Small side chains and exposed backbone give a binder little to grip. That was the problem at this site on a tail fiber protein, where strands and loops rich in alanine and threonine carried only a few larger hydrophobic or acidic groups.

Target sequence: MIGLGLNIWRNQAGSRLGPELVVNGDFSNGATGWTLGTNWAVSAGLLVATAAAQDSFTKTTAGVVIAGKSYQIKIDAPAYTSGGWKVLLEGGANVFGDKTGSGSFTAIVPVTVTGSLYIWANALLTAAFDNVSVREVLPPT

Starting nanobody (VHH): QVQLQESGGGLVQAGGSLRLSCAVSGISVSDIIAYWYRQAPGKQRELVAIITTEGNTNYADSAKGRFTISRDNTKNTVYLQMDNLKPEDTAVYYCNAMSRRGSYWGQGTQVTVSS

Folding the sequences together gives this model.
């Protein structure tokens, strides 16, 4: 498969992406499309955790990933005060690893369990999130 | 160039009151979530109060009924009104602003409550 393996990095950089699957991922429409845990709220177009207990979370209300497919997943964490966080898919896959800071994160992940995306407090969390995106990485043509 | 400056701390007798101010520059208080924290000697910093951009407030159990967070958009300032002060309220008090641009801290103001 020499021609198909020309350059995996270039294929991934030029990969065809499906449509955006996250409803209201920029939080411009309040909490629409999101199920908020205790001490999670939308304020000023941000998803904000304020002293959110370990293992509390906010999730997409609808499922956004399907088992057997791969997805590009993005999140911004523009403001971080304290605690720990992670992004999980249904079934517990940890998309970006454990985080204790701000930043912008992108990953392409294969999915084994159909369901939602979770933004999850690892420790007592005070931080803000924005620009959550899930798009299928379409198979090569 | 977001900057926060606390003021209004000092020495007060138990049962007394203080109002702390957090002057904000470089961003509007209408665009931040504002927090008050405190740190007593030998203790970890603890959350005291929050006011969201929508004006919703919440308080730590130790502050409920005695402390009030507020803001004045005209003065671009966040306040913490502290009533019925106790020696246990002795701490350095910090304001924090959370915004799309990041999380910003003031330098703190000392509050000392004598018995």
């Amino acid at each position: 498969m020499i021609g198909l393996g020309l350059n995996i990095w270039r294929n991934q950089a030029g990969s065809r992406l499906g449509p955006e699957l996250v409803v209201n991922g920029d939080f411009s429409n309040g909490a629409t499309g999101w199920t908020l845990g205790t001490n999670w709220a939308v304020s000023a177009g941000l998803l904000v955790a304020t002293a959110a207990a370990q293992d509390s979370f906010t999730k997409t209300t609808a499922g956004v990933v399907i088992a057997g497919k791969s997805y590009q997943i993005k999140i911004d964490a523009p403001a971080y005060t304290s605690g720990g966080w992670k992004v999980l898919l249904e079934g517990g896959a940890n998309v970006f690893g454990d985080k204790t800071g701000s930043g912008s994160f992108t990953a392409i992940v294969p999915v084994t369990v159909t369901g939602s995306l979770y933004i999850w407090a690892n420790a007592l969390l005070t931080a803000a999130f924005d620009n959550v995106s899930v798009r299928e990485v379409l198979p090569p043509t | 160039q977001v900057q926060l400056q606390e003021s209004g701390g000092g020495l007060v007798q138990a049962g007394g009151s203080l109002r702390l101010s957090c002057a904000v520059s470089g961003i509007s208080v209408s665009d931040i979530i504002a927090y008050w924290y405190r740190q007593a000697p030998g203790k970890q910093r603890e959350l005291v109060a929050i006011i969201t951009t929508e004006g919703n407030t919440n308080y730590a159990d130790s502050a409920k009924g005695r402390f009030t967070i507020s803001r004045d958009n005209t003065k671009n300032t966040v306040y913490l009104q502290m009533d019925n002060l106790k020696p246990e309220d002795t701490a350095v008090y910090y304001c924090n602003a959370m915004s799309r641009r990041g999380s910003y801290w003031g330098q703190g103001t000392q509050v000392t409550v004598s018995s």

All structures and binding outcomes here were computed predictions, not measurements. Numbering runs sequentially along each chain and follows no antibody scheme, and every substitution was in the binder.

The first mutant, M98K/S99D, altered CDR3, where Met98 lay against target Ala79, Thr126, Ala127 and Ala128, and Ser99 grazed target Leu46 and Ala79. Predicted binding worsened greatly, and no reliable pose emerged. Burying charge on this uncharged patch was probably costly, though neither substitution was tested alone.

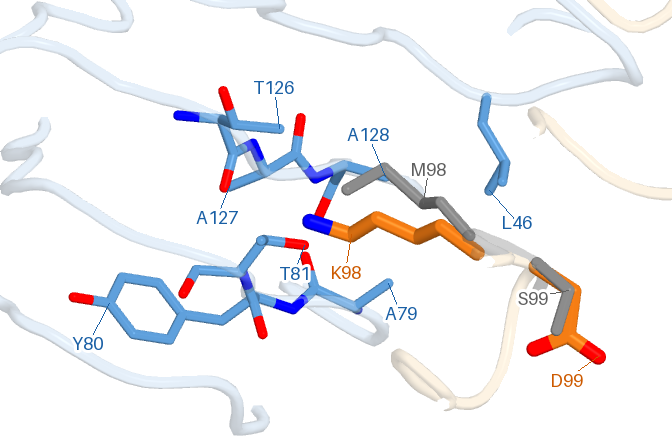
M98K/S99D laid onto the earlier pose near target Leu46, Ala79 and Thr126, with old side chains gray, new ones orange and target residues blue. In every panel, a dashed line is a polar contact in that particular model; the text counts only contacts that most of the models share.

Y35R/S103D replaced CDR1 Tyr35, which touched and hydrogen-bonded to target Thr50, and CDR3 Ser103, which hydrogen-bonded to target Thr81. With both in place, the binder was predicted to underperform the running best by far. Its placement became uncertain, perhaps because the neutral threonines offered the new charges no countercharge.

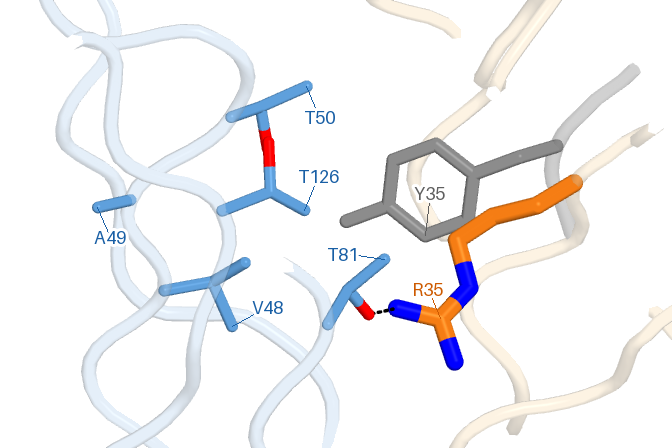
Y35R beside target Val48, Thr50 and Thr126.

M98V changed only the methionine resting on target Ala79 and Thr126 to Ala128. This variant was expected to bind far less tightly than the running best, and it had no dependable pose. Valine is hydrophobic but short and branched near the backbone, so it probably could not span the patch.

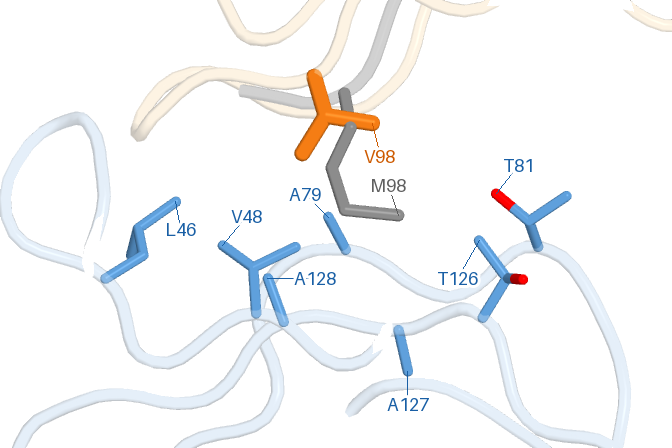
M98V facing target Ala79 and Thr126 to Ala128.

R100K exchanged a CDR3 arginine that formed a salt bridge with target Asp130 and hydrogen bonds to the target backbone at Ala44 and Gly45. Predicted affinity stood above that of the running best, and the substitution was carried forward. Lys100 kept the salt bridge and the Gly45 bond while settling against target Gly45 and Leu46. Binder Ile33 gained contact with target Ala44 and Val48, binder Ser103 traded its bond to target Thr81 for contact with Ala79, and binder Met98 lost target Ala128. The slimmer cation may have fitted the target loop more closely.

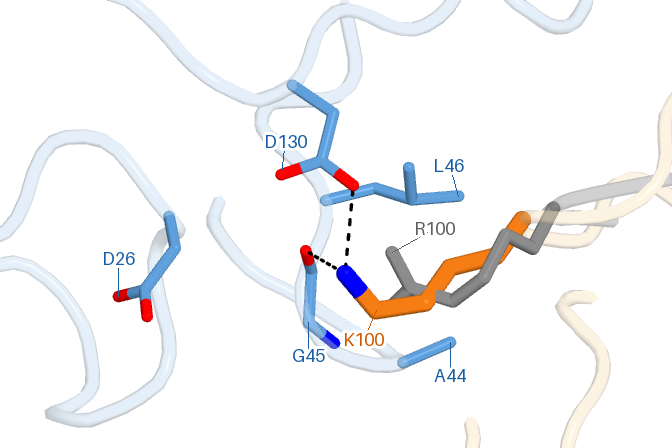
R100K among target Ala44, Gly45, Leu46 and Asp130.

S103P altered the CDR3 serine now leaning on target Ala79. The prediction placed it far below the running best, without a credible pose. Proline restricts the backbone and lacks an amide hydrogen, either of which could have distorted CDR3.

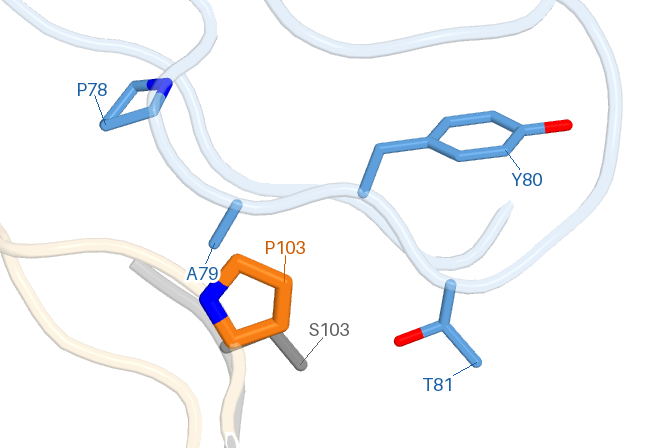
S103P near target Ala79 and Thr81.

G102L added a side chain where CDR3 only brushed target Pro78 and Ala79. Modelled binding worsened sharply, and the binder could not be placed reliably. Leucine may have lacked room, or the loop may have needed glycine's flexibility.

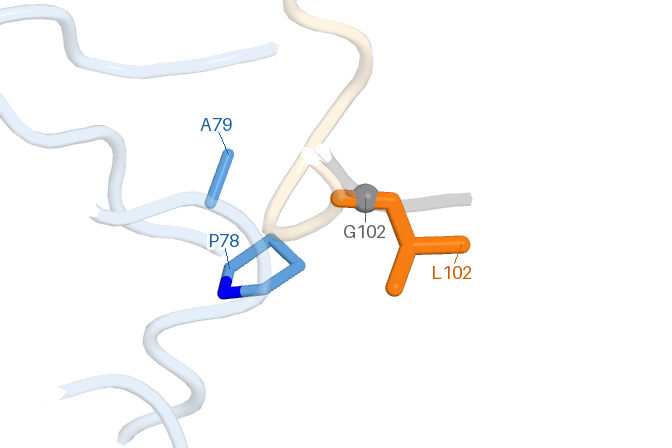
G102L laid onto the earlier pose beside target Pro78 and Ala79.

T53Y/K100H changed both the lysine paired with target Asp130 and CDR2 Thr53, which hydrogen-bonded to target Ser43 and the Ala44 backbone and also rested on Ala44. So modified, the binder was predicted to fall far short of the running best. No trustworthy pose remained. Histidine is shorter than lysine and mostly neutral, so it likely gave up the salt bridge, although the bulky tyrosine could also have contributed.

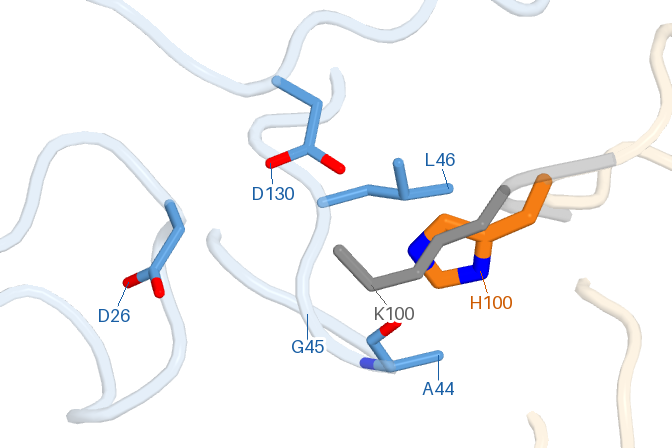
K100H near target Gly45, Leu46 and Asp130.

T52N replaced a CDR2 threonine that sat against target Ser43. The variant was computed to bind less tightly than the running best. Asn52 scarcely reached that serine, binder Glu54 lost its hydrogen bond and packing with it, and binder Ile33 lost target Val48. The amide may have cost most by unsettling its neighbours.

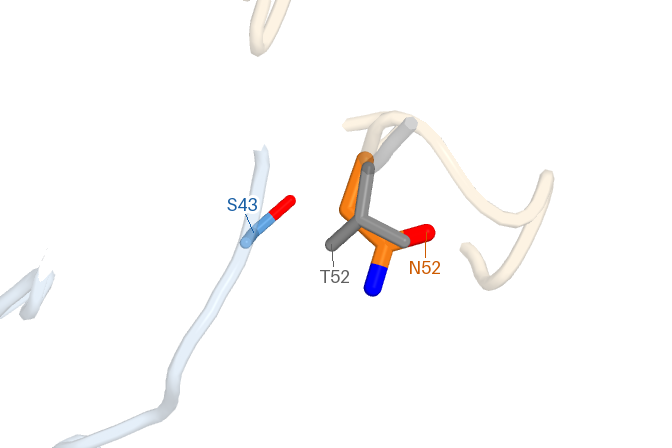
T52N beside target Ser43.

K100Q put a neutral amide where lysine had engaged target Gly45, Leu46 and Asp130. Expected affinity stood far below that of the running best, and the pose was unresolved. Glutamine can still donate hydrogen bonds, which pointed to the positive charge as the missing feature.

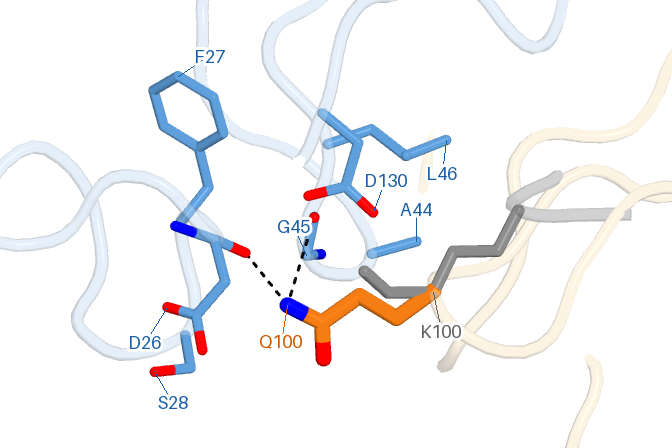
K100Q among target Asp26, Gly45, Leu46 and Asp130.

K100F swapped the same salt-bridging lysine for an aromatic ring. The calculation ranked it far below the running best and gave no reliable pose. Any packing on target Leu46 apparently could not replace the ion pair and backbone hydrogen bond.

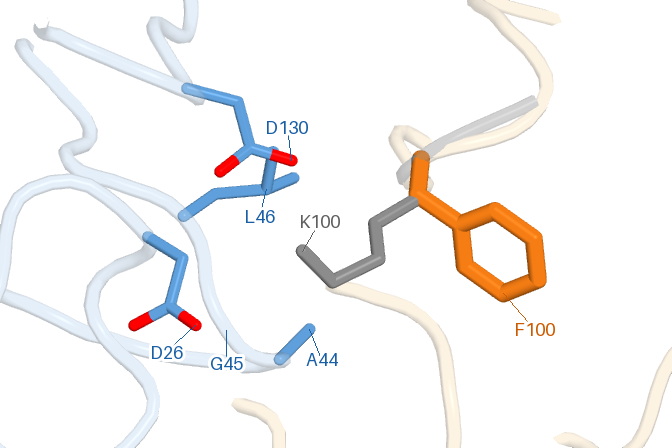
K100F laid onto the earlier pose near target Leu46 and Asp130.

T53Y/K100R replaced the threonine bonded to target Ser43 and Ala44 and restored arginine opposite target Asp130. Predicted binding deteriorated greatly. Arg100 kept the salt bridge but bonded to the target backbone at Ala44 instead of Gly45, while Tyr53 merely touched Ala44. Binder Ile33 and Thr52 lost contacts on this stretch, though binder Glu54, Met98 and Ser103 each gained an interaction. Tyrosine's bulk may have disrupted the CDR2 hydrogen bonds, adding to the cost of reverting to arginine.

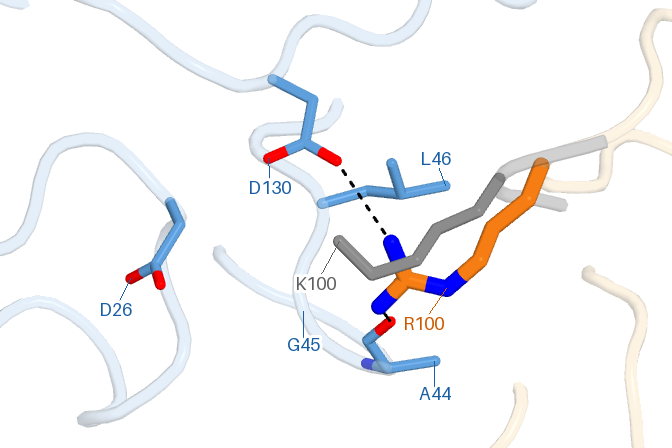
K100R among target Ala44, Gly45, Leu46 and Asp130.

M98F introduced a ring where methionine touched target Ala79, Thr126 and Ala127. With it in place, the binder was predicted to outperform the running best, so Phe98 was kept alongside Lys100. It preserved those contacts and added target Tyr80 and Ala128. A broad, rigid hydrophobic face probably covered these small residues better than a flexible chain.

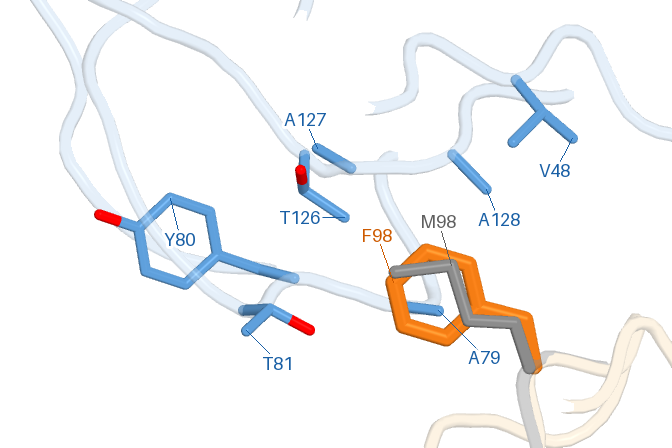
M98F facing target Ala79, Tyr80 and Thr126 to Ala128.

T52S/K100R changed the threonine against target Ser43 and the lysine, which now also bonded to the backbone of target Asp26. This variant was modelled as binding far less tightly than the running best. Arg100 retained all the lysine's contacts, Ser52 hardly met target Ser43, and binder Tyr35 lost its packing against target Thr50 and Thr126. These modest changes did not readily explain so large a drop.

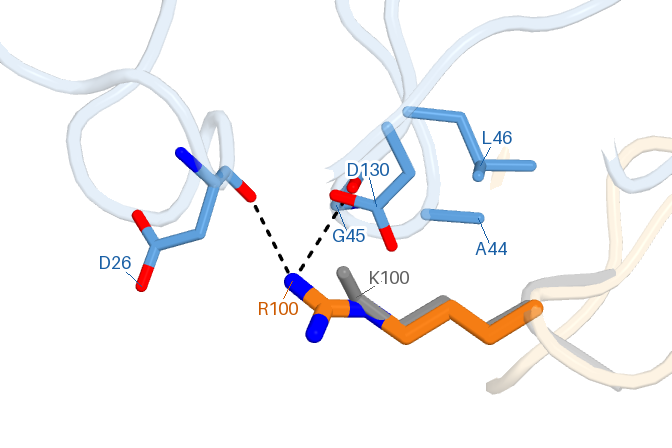
K100R near target Asp26, Gly45, Leu46 and Asp130.

E54D/K100F shortened the CDR2 glutamate that touched and hydrogen-bonded to target Ser43, and removed the cation facing target Asp130. Computed affinity stood far below that of the running best, with no settled pose. K100F alone had been similarly damaging, so the result said little about Asp54.

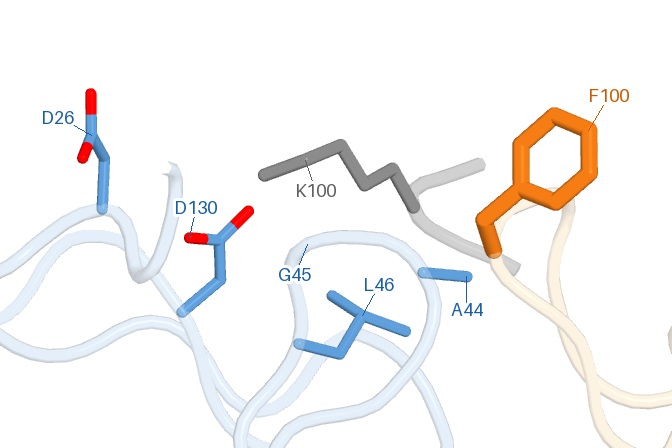
K100F among target Asp26, Gly45, Leu46 and Asp130.

I33L/I50L replaced CDR1 Ile33, which contacted target Ser43, Ala44 and Val48, and CDR2 Ile50, which lay on target Thr50. The prediction placed the pair above the running best, and both were carried forward. Leu33 kept only the Val48 contact, and Leu50 stayed on Thr50. Binder Tyr35 lost target Thr126, binder Phe98 lost target Tyr80, and binder Glu54 lost its hydrogen bond to target Ser43. The contacts did not account for the gain, though moving the side-chain branches away from the backbone may have eased strain.

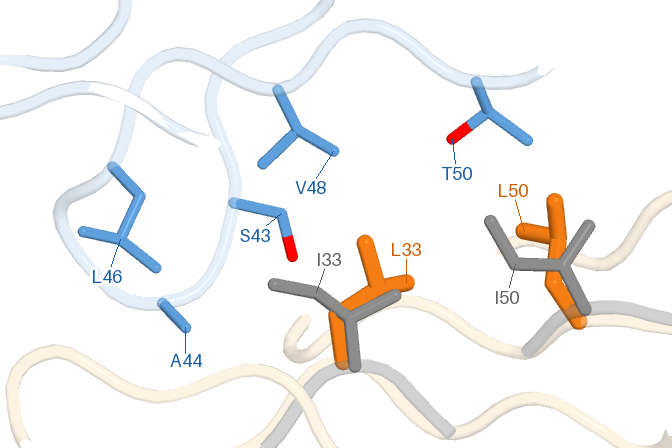
I33L/I50L beside target Ser43, Ala44, Val48 and Thr50.

L33V/F98G shortened the leucine on target Val48 and removed the ring covering target Val48, Ala79 and Thr126 to Ala128. Predicted binding worsened drastically, and no convincing pose was found. Lost hydrophobic coverage was the likely cause, consistent with M98V, although the two effects were not separated.

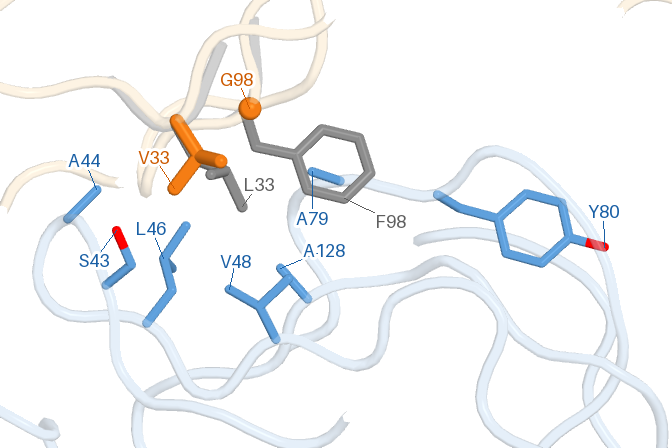
L33V/F98G laid onto the earlier pose near target Val48, Ala79 and Ala128.

T52S/T53A trimmed two CDR2 threonines, the first touching target Ser43 and the second hydrogen-bonded to target Ser43 and Ala44. With both in place, the binder was predicted to outperform the running best, and both were kept. Ser52 only grazed Ser43. Ala53 lacked threonine's hydroxyl bonds but retained the backbone bond to Ser43 and the packing against Ala44, while binder Glu54 again touched and hydrogen-bonded to Ser43. Smaller side chains may have let CDR2 seat more comfortably, but neither substitution could be credited alone.

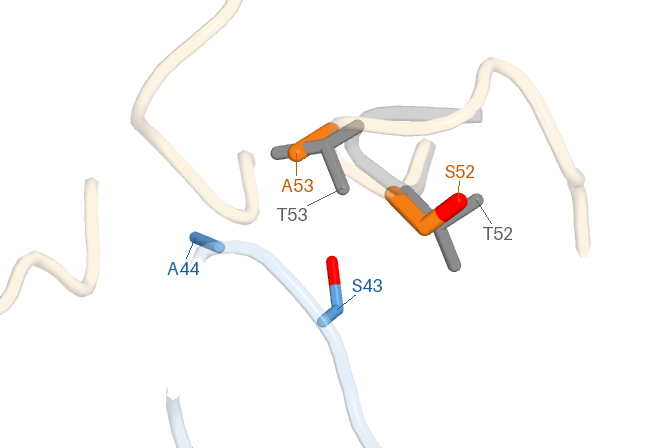
T52S/T53A beside target Ser43 and Ala44.

The best design overall carried I33L/I50L/T52S/T53A/M98F/R100K. It was predicted to bind far better than the starting nanobody, with a confidently modelled interface.

Final sequence: QVQLQESGGGLVQAGGSLRLSCAVSGISVSDILAYWYRQAPGKQRELVALISAEGNTNYADSAKGRFTISRDNTKNTVYLQMDNLKPEDTAVYYCNAFSKRGSYWGQGTQVTVSS

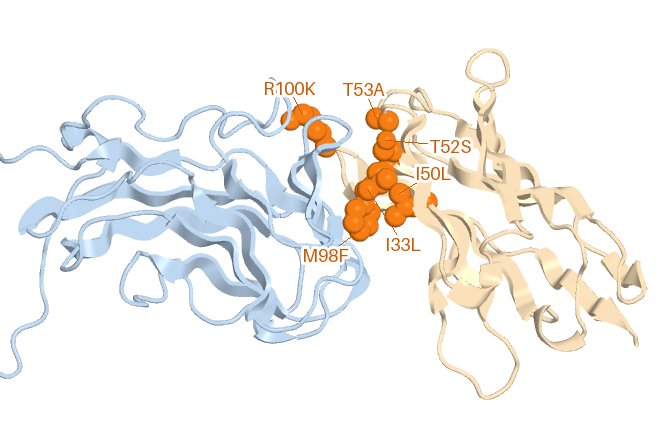
The final complex, with the target pale blue, the binder pale orange and side chains that differ from the start as orange spheres.

The predictions favored a binder anchored by two CDR3 residues. Position 98 did best with a large hydrophobic side chain, phenylalanine, which in the final model covered target Val48, Ala79, Tyr80 and Thr126 to Ala128. Position 100 needed a cation, preferably lysine, to pair with target Asp130 and bond to the target backbone at Asp26 and Gly45. Around these anchors, the favored binder had leucines at 33 and 50 against target Val48 and Thr50, Tyr35 bonded to that same threonine, and small residues at 52 and 53, with Glu54 engaging target Ser43.

The predictions disfavored a short side chain at binder position 98, a neutral one at 100, asparagine at 52, leucine at 102 and proline at 103. Tyrosine at 53 and new charges at 35, 98, 99 and 103 also looked unfavorable, though these were tested only within double substitutions.